Designing an antibody Fv against a glutaredoxin domain-containing protein from Anaerofustis

Target sequence: MSFKMYGMNSCIDCINAKKLLKEKNINYELIEITEDTTSMKEFLKLRDNLNEFVKVRQRSTIGVPFFVFDDGKMTFDVDEAIEHYKK

Starting binder (heavy chain H: and light chain L:, each numbered sequentially): VH: EVQLVESGGGVVQPGRSLRLSCAASGFTFLIYDMHWVRQAPGKGLEWVAVIRFFNDEKYYADSVKGRFTISRDNSKSTLYLQMNNLRAEDTAVYYCARAISPVSSGGKKPGSNLDYWGQGTLVTVSS VL: QSVLTQPPSVSAAPGQKVTISCSGSSSNIGRSSVSWYQQLPGTAPKLLIYDNNKRPSGIPDRFSGSKSGTSATLGITGLQTGDEADYYCGTYDSSLNRVVFGGGTKLTVL

A model of the two together, with the target as the first chain:
């Protein structure tokens, strides 16, 4: 199951997630949210509007890494993403 | 289960208007690009319009530009097609369809692989 | 006139193999992925193949897709009478900024 990962180069959890995904030879689309305004706006539409981000908004955290699968499954957890990928 | 259910079709005279609705369920509607595709009786598929996720960008076939407006209400998980100044050539079954890939990049091409379709609603434009 | 060209009809016997072609251009098939749709009589279209050669869940592997240059092909093996339907290719056209479909191919299983 194919997925996108939203992340930032300065985020340690994103760095660790990318390392783990590479180690397991998993292909995915990386959206670096700091690369350009288009990528940032795409992420902000998700962060500002999805129920998955309620706690993120309440805690004033960024909400990365964030994984969105082609079947609509969404998670912040790289281990859940790896398990769903293999399905 | 993903479901798409169109409504609002009917028989109307040329020059009149209709509004089609498509009720979506079983998926996170707001993150998907949504399309209208029509099929005249005995003819092939003709793409009509797309609205990108989160009510972003809209694109239309040349045959409907200026007359049709696609819109969505993400809080109701509903897609709309406002059809003004209807013509005999607009007679068709109208399908709503979901693009398979959620969260298409803004400013890039809309998702064009349509994985779920509704049953369609018939619009007949006749004098 | 469809932007994508398909043969209007094909036929073959049960158990045989058939292919359906879809010809486009550099602005559509040449740059964008191809999808294929099956439309059984009186029903809505159903996605058979996406991203040129991938099958959604529930589509048997006797349906296959491929793309080369500006053309795409749908392959169906082990033909069954239930495969009798209209088949459409679809893709995005970057010069027209829209989704385009082929004119459709009627498959008859004799």
């Amino acid at each position: 199951m194919s997925f996108k990962m939203y992340g930032m180069n300065s985020c340690i959890d994103c760095i660790n997630a990318k390392k783990l995904l590479k180690e397991k030879n998993i292909n995915y689309e990386l959206i670096e949210i700091t690369e350009d305004t288009t990528s940032m706006k795409e992420f902000l539409k998700l962060r500002d509007n999805l129920n998955e981000f309620v706690k993120v908004r309440q805690r004033s955290t960024i909400g990365v890494p964030f994984f969105v699968f082609d079947d609509g499954k969404m998670t912040f957890d790289v281990d859940e993403a790896i398990e769903h990928y293999k399905k | 289960e993903v479901q798409l259910v169109e409504s609002g079709g009917g028989v109307v005279q040329p020059g009149r208007s209709l509004r089609l609705s498509c009720a979506a369920s079983g998926f996170t509607f707001l993150i998907y690009d949504m399309h209208w595709v029509r099929q005249a009786p005995g003819k092939g598929l003709e793409w009509v319009a797309v609205i990108r996720f989160f009510n972003d960008e809209k694109y239309y076939a040349d045959s409907v530009k200026g007359r049709f407006t696609i819109s969505r209400d993400n809080s109701k998980s509903t897609l709309y097609l406002q059809m003004n100044n209807l013509r005999a050539e607009d007679t068709a079954v109208y399908y709503c369809a979901r693009a398979i890939s959620p969260v298409s990049s803004g400013g890039k091409k809309p998702g064009s692989n349509l994985d779920y379709w509704g049953q369609g609603t018939l619009v007949t434009v006749s004098s | 006139q469809s932007v994508l060209t398909q043969p209007p009809s094909v036929s073959a016997a049960p158990g045989q193999k058939v292919t359906i072609s879809c010809s486009g251009s550099s602005s559509n098939i040449g740059r964008s992925s191809v999808s294929w749709y099956q439309q059984l009589p009186g029903t809505a279209p159903k996605l058979l193949i996406y991203d040129n050669n991938k099958r959604p869940s529930g589509i048997p592997d006797r349906f296959s897709g491929s793309k080369s240059g500006t053309s795409a092909t749908l392959g169906i093996t082990g033909l069954q009478t239930g495969d009798e339907a209209d088949y459409y290719c679809g893709t995005y056209d970057s010069s027209l900024n829209r989704v385009v479909f082929g004119g459709g191919t009627k498959l008859t299983v004799l």

All structures and binding effects described here are computed predictions, not experimental findings.

Design 1. Our calculations indicate that H:F54G, in CDR-H2, favors complex formation with the target. H:Phe54 lies against Lys45 and Asn49 on a target helix, whereas glycine makes no steady contact. H:Leu30 now reaches target Asn49, although two hydrogen bonds disappear, from H:Tyr32 to the target Gly72 backbone and from the H:Pro102 backbone to target Lys4. These contacts do not readily explain the gain; perhaps removing a bulky ring lets the neighboring loops settle better. This design becomes the running best.

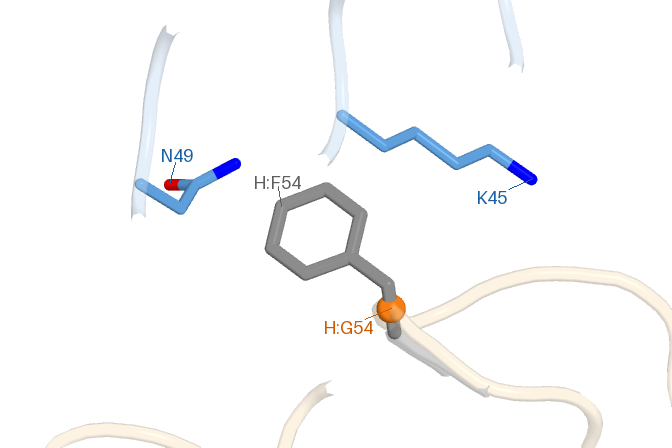
H:F54G beside target Lys45 and Asn49, with the old side chain in gray, the new residue in orange and target residues in blue. Only one of the repeated predictions is pictured each time, with dashes for its possible hydrogen bonds; a bond that most other predictions lack is treated as absent in the text.

Design 2. H:Y32T, in CDR-H1, sends predicted binding sharply down against the running best. H:Tyr32 only grazes target Asp71 and Gly72, yet with threonine the binder can no longer be placed on the target with confidence. A large ring may support the loop or cover this edge of the site in a way that a short, branched side chain cannot. Tyrosine stays.

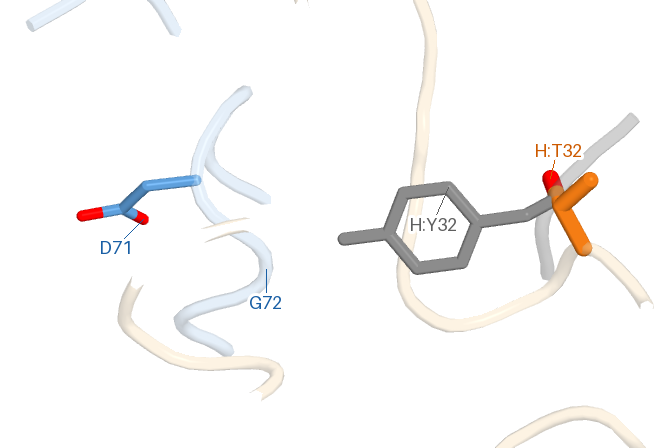
H:Y32T with target Asp71 and Gly72.

Design 3. H:D56S, in CDR-H2, is predicted to render the binder far less potent at binding the target. H:Asp56 rests against target Lys45 and forms a salt bridge with it, while the serine variant yields no reliable binding geometry. Serine is shorter and uncharged, so the likely cause is the loss of a charge pair that anchors this loop to the helix. Aspartate is retained.

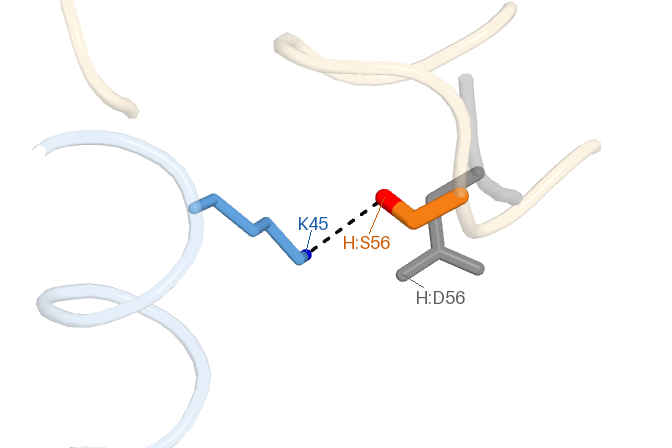
H:D56S with target Lys45.

Design 4. With H:S104E in place in CDR-H3, the binder is expected to underperform the running best by a wide margin. H:Ser104 makes only glancing contact with target Lys4. Glutamate might seem a natural partner for that lysine, but the modelled complex becomes too uncertain to show any pairing. The longer, charged side chain may disturb the loop or be repelled by the acidic residues in this region of the target. The mutation is dropped.

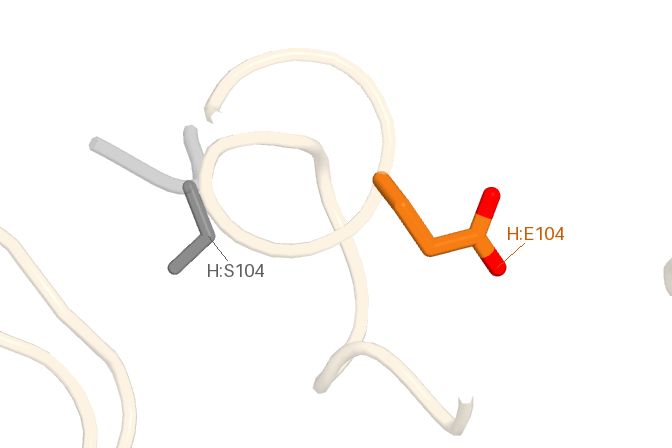
H:S104E laid onto the earlier design's pose, with no target residue close enough to be drawn.

Design 5. Following H:P102D and H:S104D together, the predicted complex with the target is much less stable. Beforehand, H:Pro102 sits against target Asp70 and H:Ser104 brushes target Lys4; afterward, no dependable arrangement emerges. The pair removes a rigid proline and adds two negative charges to CDR-H3, one where it would probably face Asp70. Repulsion and a changed loop shape are both plausible, but the two mutations cannot be judged separately. Neither is kept.

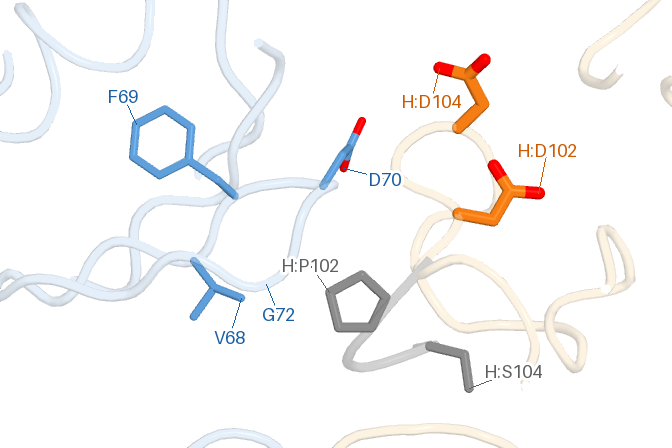
H:P102D and H:S104D laid onto the earlier design's pose, with target Val68, Phe69, Asp70 and Gly72.

Design 6. The calculations find H:V103I, in CDR-H3, about neutral toward complex formation. H:Val103 hydrogen-bonds through its backbone to target Lys4 and nestles against target Glu42 and Leu46. Isoleucine preserves all of this, and its extra carbon reaches target Val68. There appears to be room for a slightly longer aliphatic side chain, but an added contact need not bring an advantage. The running best keeps valine.

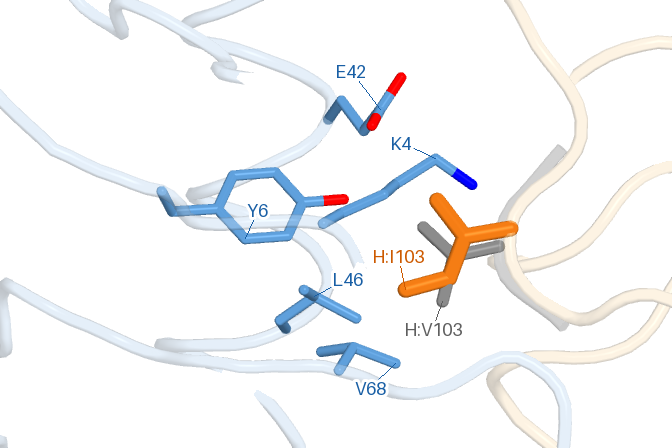
H:V103I among target Lys4, Tyr6, Glu42, Leu46 and Val68.

Design 7. H:S101R, in CDR-H3, moves predicted binding up relative to the running best. H:Ser101 has no lasting contact with the target, whereas arginine extends to the target loop residue Asp70, lies against it and forms a salt bridge. Length and positive charge together probably explain the gain, turning an unused position into a partner for an exposed carboxylate. The mutation is carried forward.

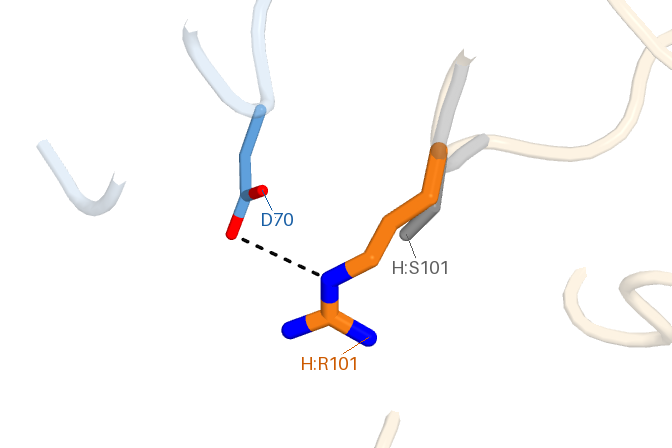
H:S101R with target Asp70.

Design 8. H:Y32W makes the binder more potent at binding the target, according to the prediction. Where tyrosine only skims target Asp71 and Gly72, tryptophan settles against Asp71. Its broader ring system likely fills space that tyrosine leaves open. Together with the threonine result in design 2, this suggests that the position rewards a large aromatic surface, even though the facing residue is acidic. Tryptophan joins the running best.

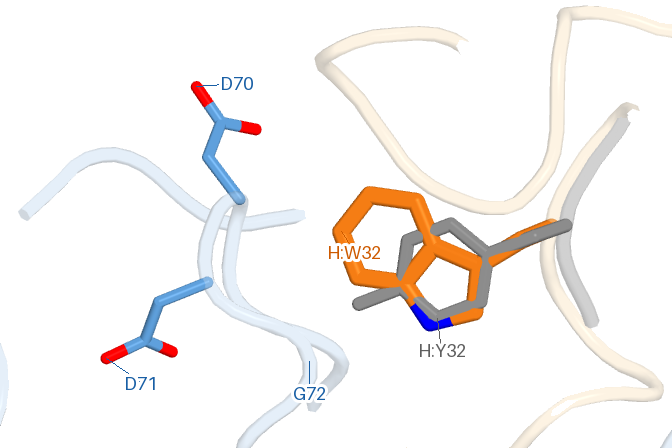
H:Y32W with target Asp70, Asp71 and Gly72.

Design 9. With H:S105G in place in CDR-H3, the binder roughly matches the running best in predicted binding. H:Ser105 lightly touches target Lys4, Glu29 and Glu42, and glycine retains only the faint contact with Glu42. The serine hydroxyl therefore seems to contribute little, and the extra flexibility of glycine brings no evident benefit or cost. Serine remains.

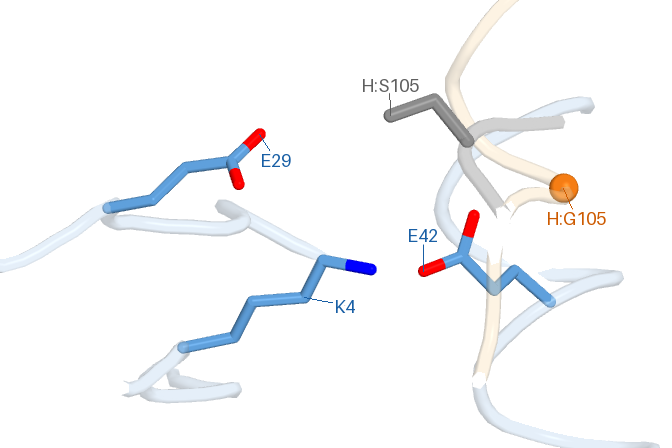
H:S105G with target Lys4, Glu29 and Glu42.

Design 10. Following H:I31V, in CDR-H1, the modelled complex is less stable. H:Ile31 spans two hydrophobic target residues, Leu50 in a loop and Met74 in a strand. Valine, one carbon shorter, still meets Leu50 but loses Met74. The cost probably comes from covering this nonpolar patch less completely, which shows how much a single methyl group can matter. Isoleucine is retained.

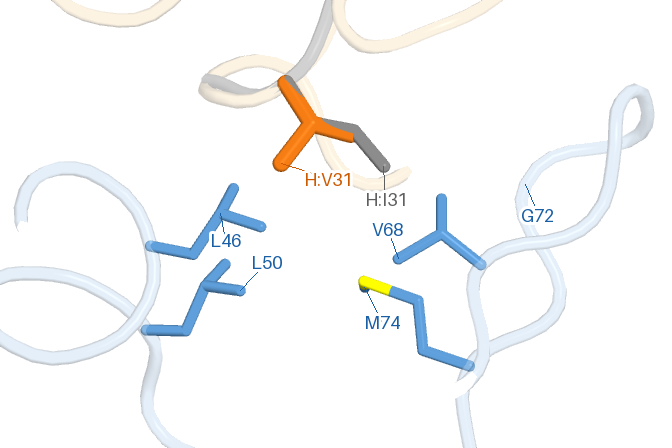
H:I31V with target Leu46, Leu50, Val68, Gly72 and Met74.

Design 11. Our calculations indicate that H:V103F strongly disfavors complex formation. Locally, little looks amiss: phenylalanine keeps the backbone hydrogen bond to target Lys4 and the contact with target Glu42, and both it and H:Phe53 pick up target Leu46, which valine does not steadily contact in the running best. Elsewhere, however, two salt bridges vanish, H:Asp56 to target Lys45 and H:Arg101 to target Asp70. A site that accepts isoleucine may be too tight for a ring, which could nudge the binder away from these charge pairs. Valine stays.

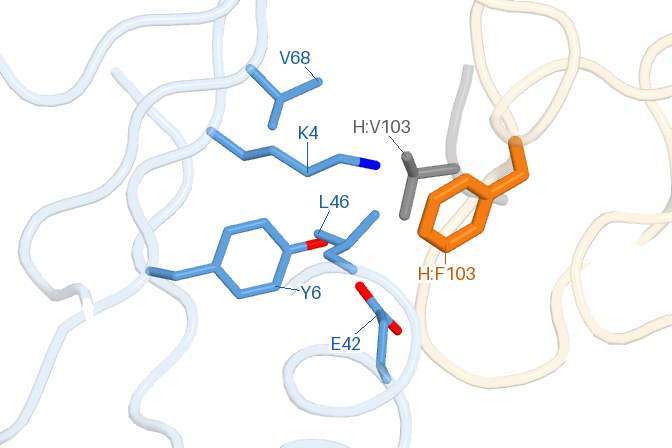
H:V103F among target Lys4, Tyr6, Glu42, Leu46 and Val68.

Design 12. Combining H:W32T and H:R101N on the binder takes predicted binding far below the running best. H:Trp32 covers target Asp71 and H:Arg101 pairs with target Asp70; with both replaced, the binder's placement becomes uncertain. Threonine lacks the ring, and asparagine lacks the reach and charge, so the hold on this acidic loop is presumably lost. Threonine alone was already damaging in design 2, and the share due to asparagine is unknown. Both mutations are discarded.

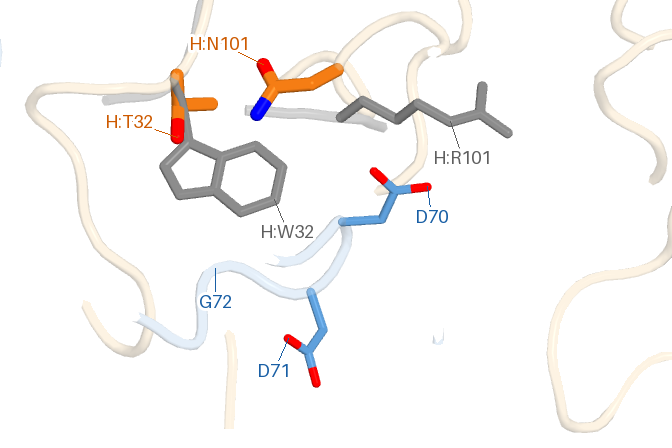
H:W32T and H:R101N laid onto the earlier design's pose, with target Asp70, Asp71 and Gly72.

Design 13. H:F53W in CDR-H2 and L:Y92W in CDR-L3 together render the binder more potent in predicted binding. H:Phe53 leans on target Glu42 and Lys45. Tryptophan keeps both, adds target Leu46 and gains a hydrogen bond from its backbone to Lys45. Neither L:Tyr92 nor L:Trp92 steadily contacts the target. Broader coverage of the helix is a reasonable explanation, but neither mutation is tested alone, and the light chain could contribute indirectly. Both are carried forward.

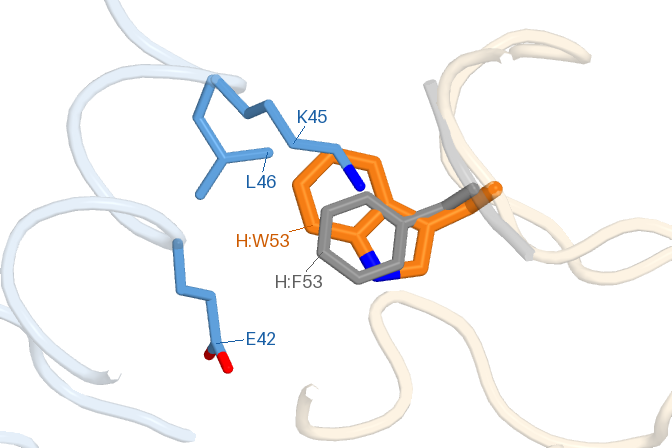
H:F53W with target Glu42, Lys45 and Leu46.

Design 14. With H:P102N in place, the binder is predicted to fall far short of the running best. Proline rests against target Asp70, but asparagine scarcely reaches it, and the whole binder shifts. H:Leu30 trades target Asn49 for Lys45 and Leu46, H:Ile31 gains target Gly72 but loses Leu50, and H:Trp53 loses its backbone hydrogen bond to target Lys45. Such widespread changes suggest that the proline ring holds CDR-H3 in a shape that positions the other loops on the target. Proline is kept.

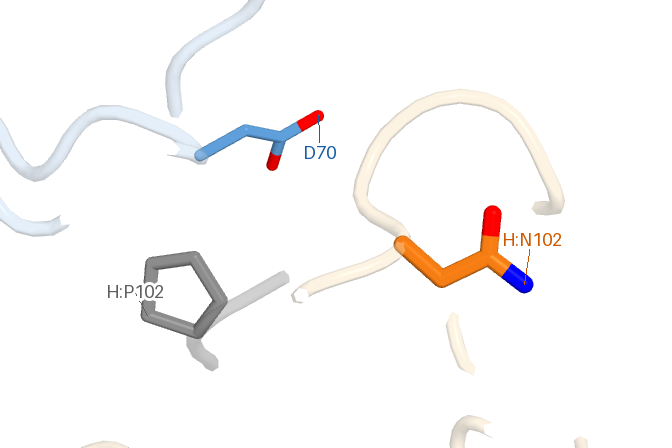
H:P102N with target Asp70, the old binder laid onto the new pose.

Design 15. Following H:S104A, the complex is computed to be less stable. In the running best, H:Ser104 makes just a marginal contact with target Glu42, and alanine has no steady contact at all. So small a change at the interface does not explain the loss well. Since glutamate also fares poorly here, a small polar side chain may be what the loop's conformation needs. Serine stays.

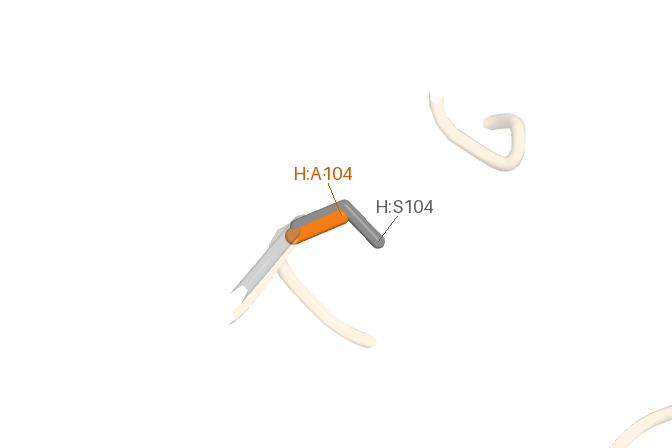
H:S104A, with no target residue close enough to be drawn.

Design 16. In our calculations, H:I31G heavily disfavors complex formation. Glycine removes the entire side chain that bridges target Leu50 and Met74, and no trustworthy complex is obtained. The trend from isoleucine through valine to glycine supports the inference that filling this hydrophobic patch is central, although glycine may also loosen CDR-H1. The mutation is rejected.

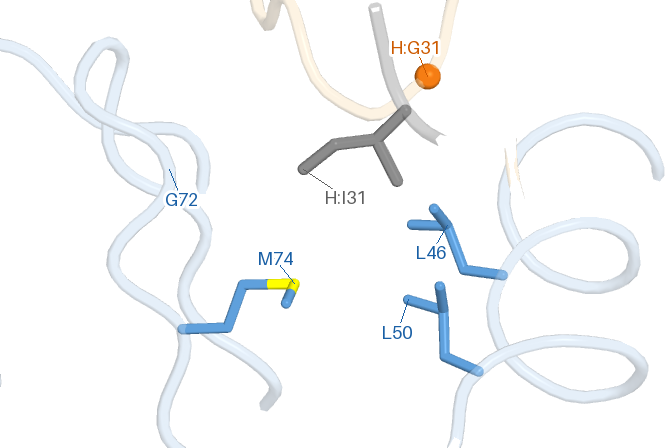
H:I31G with target Leu46, Leu50, Gly72 and Met74.

Design 17. H:P102S drives predicted binding far down compared with the running best. Serine keeps only a trace of proline's contact with target Asp70, and the binder again changes position. H:Leu30 moves from target Asn49 to Lys45, H:Ile31 leaves target Leu50, and H:Trp53 no longer lies against target Lys45. H:Val103 gains target Ser2, while H:Arg101 comes close to the like-charged target Lys4. Serine and asparagine differ in size yet give similar outcomes, which points to the missing proline ring as the cause. Proline remains.

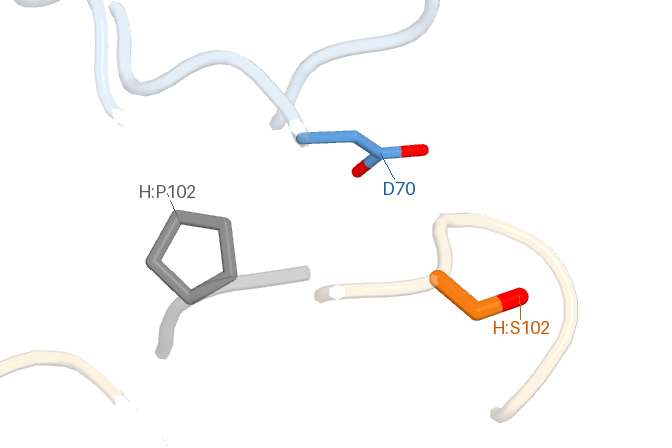
H:P102S with target Asp70, the old binder laid onto the new pose.

Design 18. H:S105Y is expected to leave the binder much less potent at binding the target. Serine's light contacts with target Lys4 and Glu42 disappear, tyrosine forms no steady ones of its own, and H:Val103 loses target Leu46. Because glycine is tolerated here, the likelier problem is the added bulk, which may distort the loop and displace H:Val103. The mutation is not adopted.

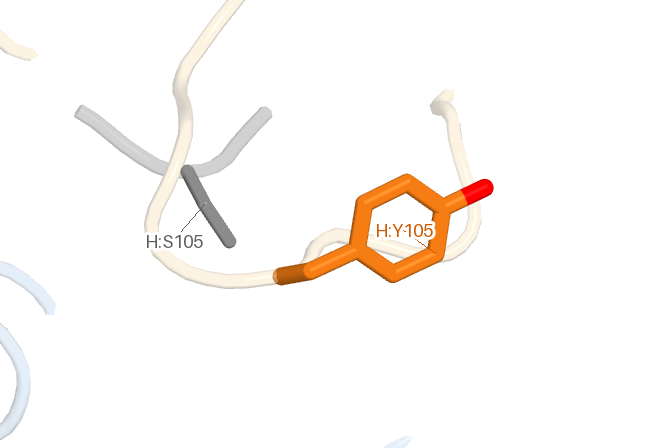
H:S105Y with the old binder laid onto the new pose and no target residue close enough to be drawn.

The best design overall is design 13, which carries H:Y32W, H:F53W, H:F54G, H:S101R and L:Y92W. It is predicted to bind far better than the starting binder, and its interface is modelled with confidence.

Final sequence: VH: EVQLVESGGGVVQPGRSLRLSCAASGFTFLIWDMHWVRQAPGKGLEWVAVIRWGNDEKYYADSVKGRFTISRDNSKSTLYLQMNNLRAEDTAVYYCARAIRPVSSGGKKPGSNLDYWGQGTLVTVSS VL: QSVLTQPPSVSAAPGQKVTISCSGSSSNIGRSSVSWYQQLPGTAPKLLIYDNNKRPSGIPDRFSGSKSGTSATLGITGLQTGDEADYYCGTWDSSLNRVVFGGGTKLTVL

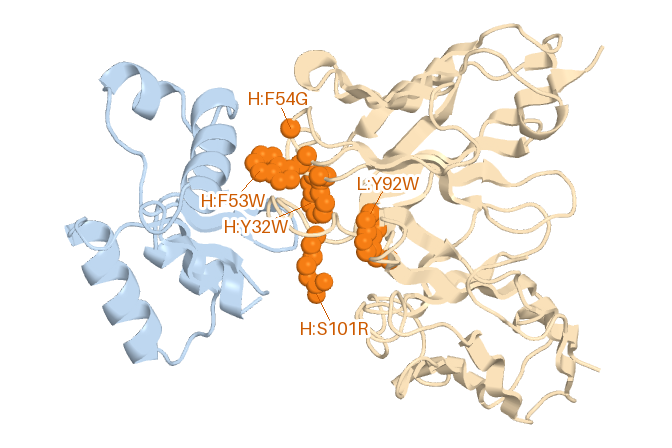
The whole final complex, with the target in pale blue, the binder in pale orange and the side chains that differ from the start as orange spheres.

The predictions favor an interface carried by the three heavy-chain loops. In CDR-H1, H:Ile31 needs enough hydrophobic reach to span target Leu50 and Met74, flanked by H:Thr28 on Met74 and H:Leu30 on Asn49 and Leu50. A large aromatic residue, best H:Trp32 among those tried, covers target Asp71 and Gly72. In CDR-H2, H:Trp53 lies along target Glu42, Lys45 and Leu46, though its benefit is seen only together with L:Trp92, and glycine is preferred to phenylalanine at H:54.

The predictions also favor two complementary charges: an acid at H:56 for target Lys45 and a long basic side chain at H:101 for target Asp70. The rest of CDR-H3 does best with proline at H:102, valine or isoleucine at H:103 with its backbone bonded to target Lys4, serine at H:104, and serine or glycine at H:105. They disfavor shrinking H:31 or H:32, removing the H:56 charge, replacing H:Pro102, adding acids around H:102 and H:104, and placing aromatic rings at H:103 or H:105.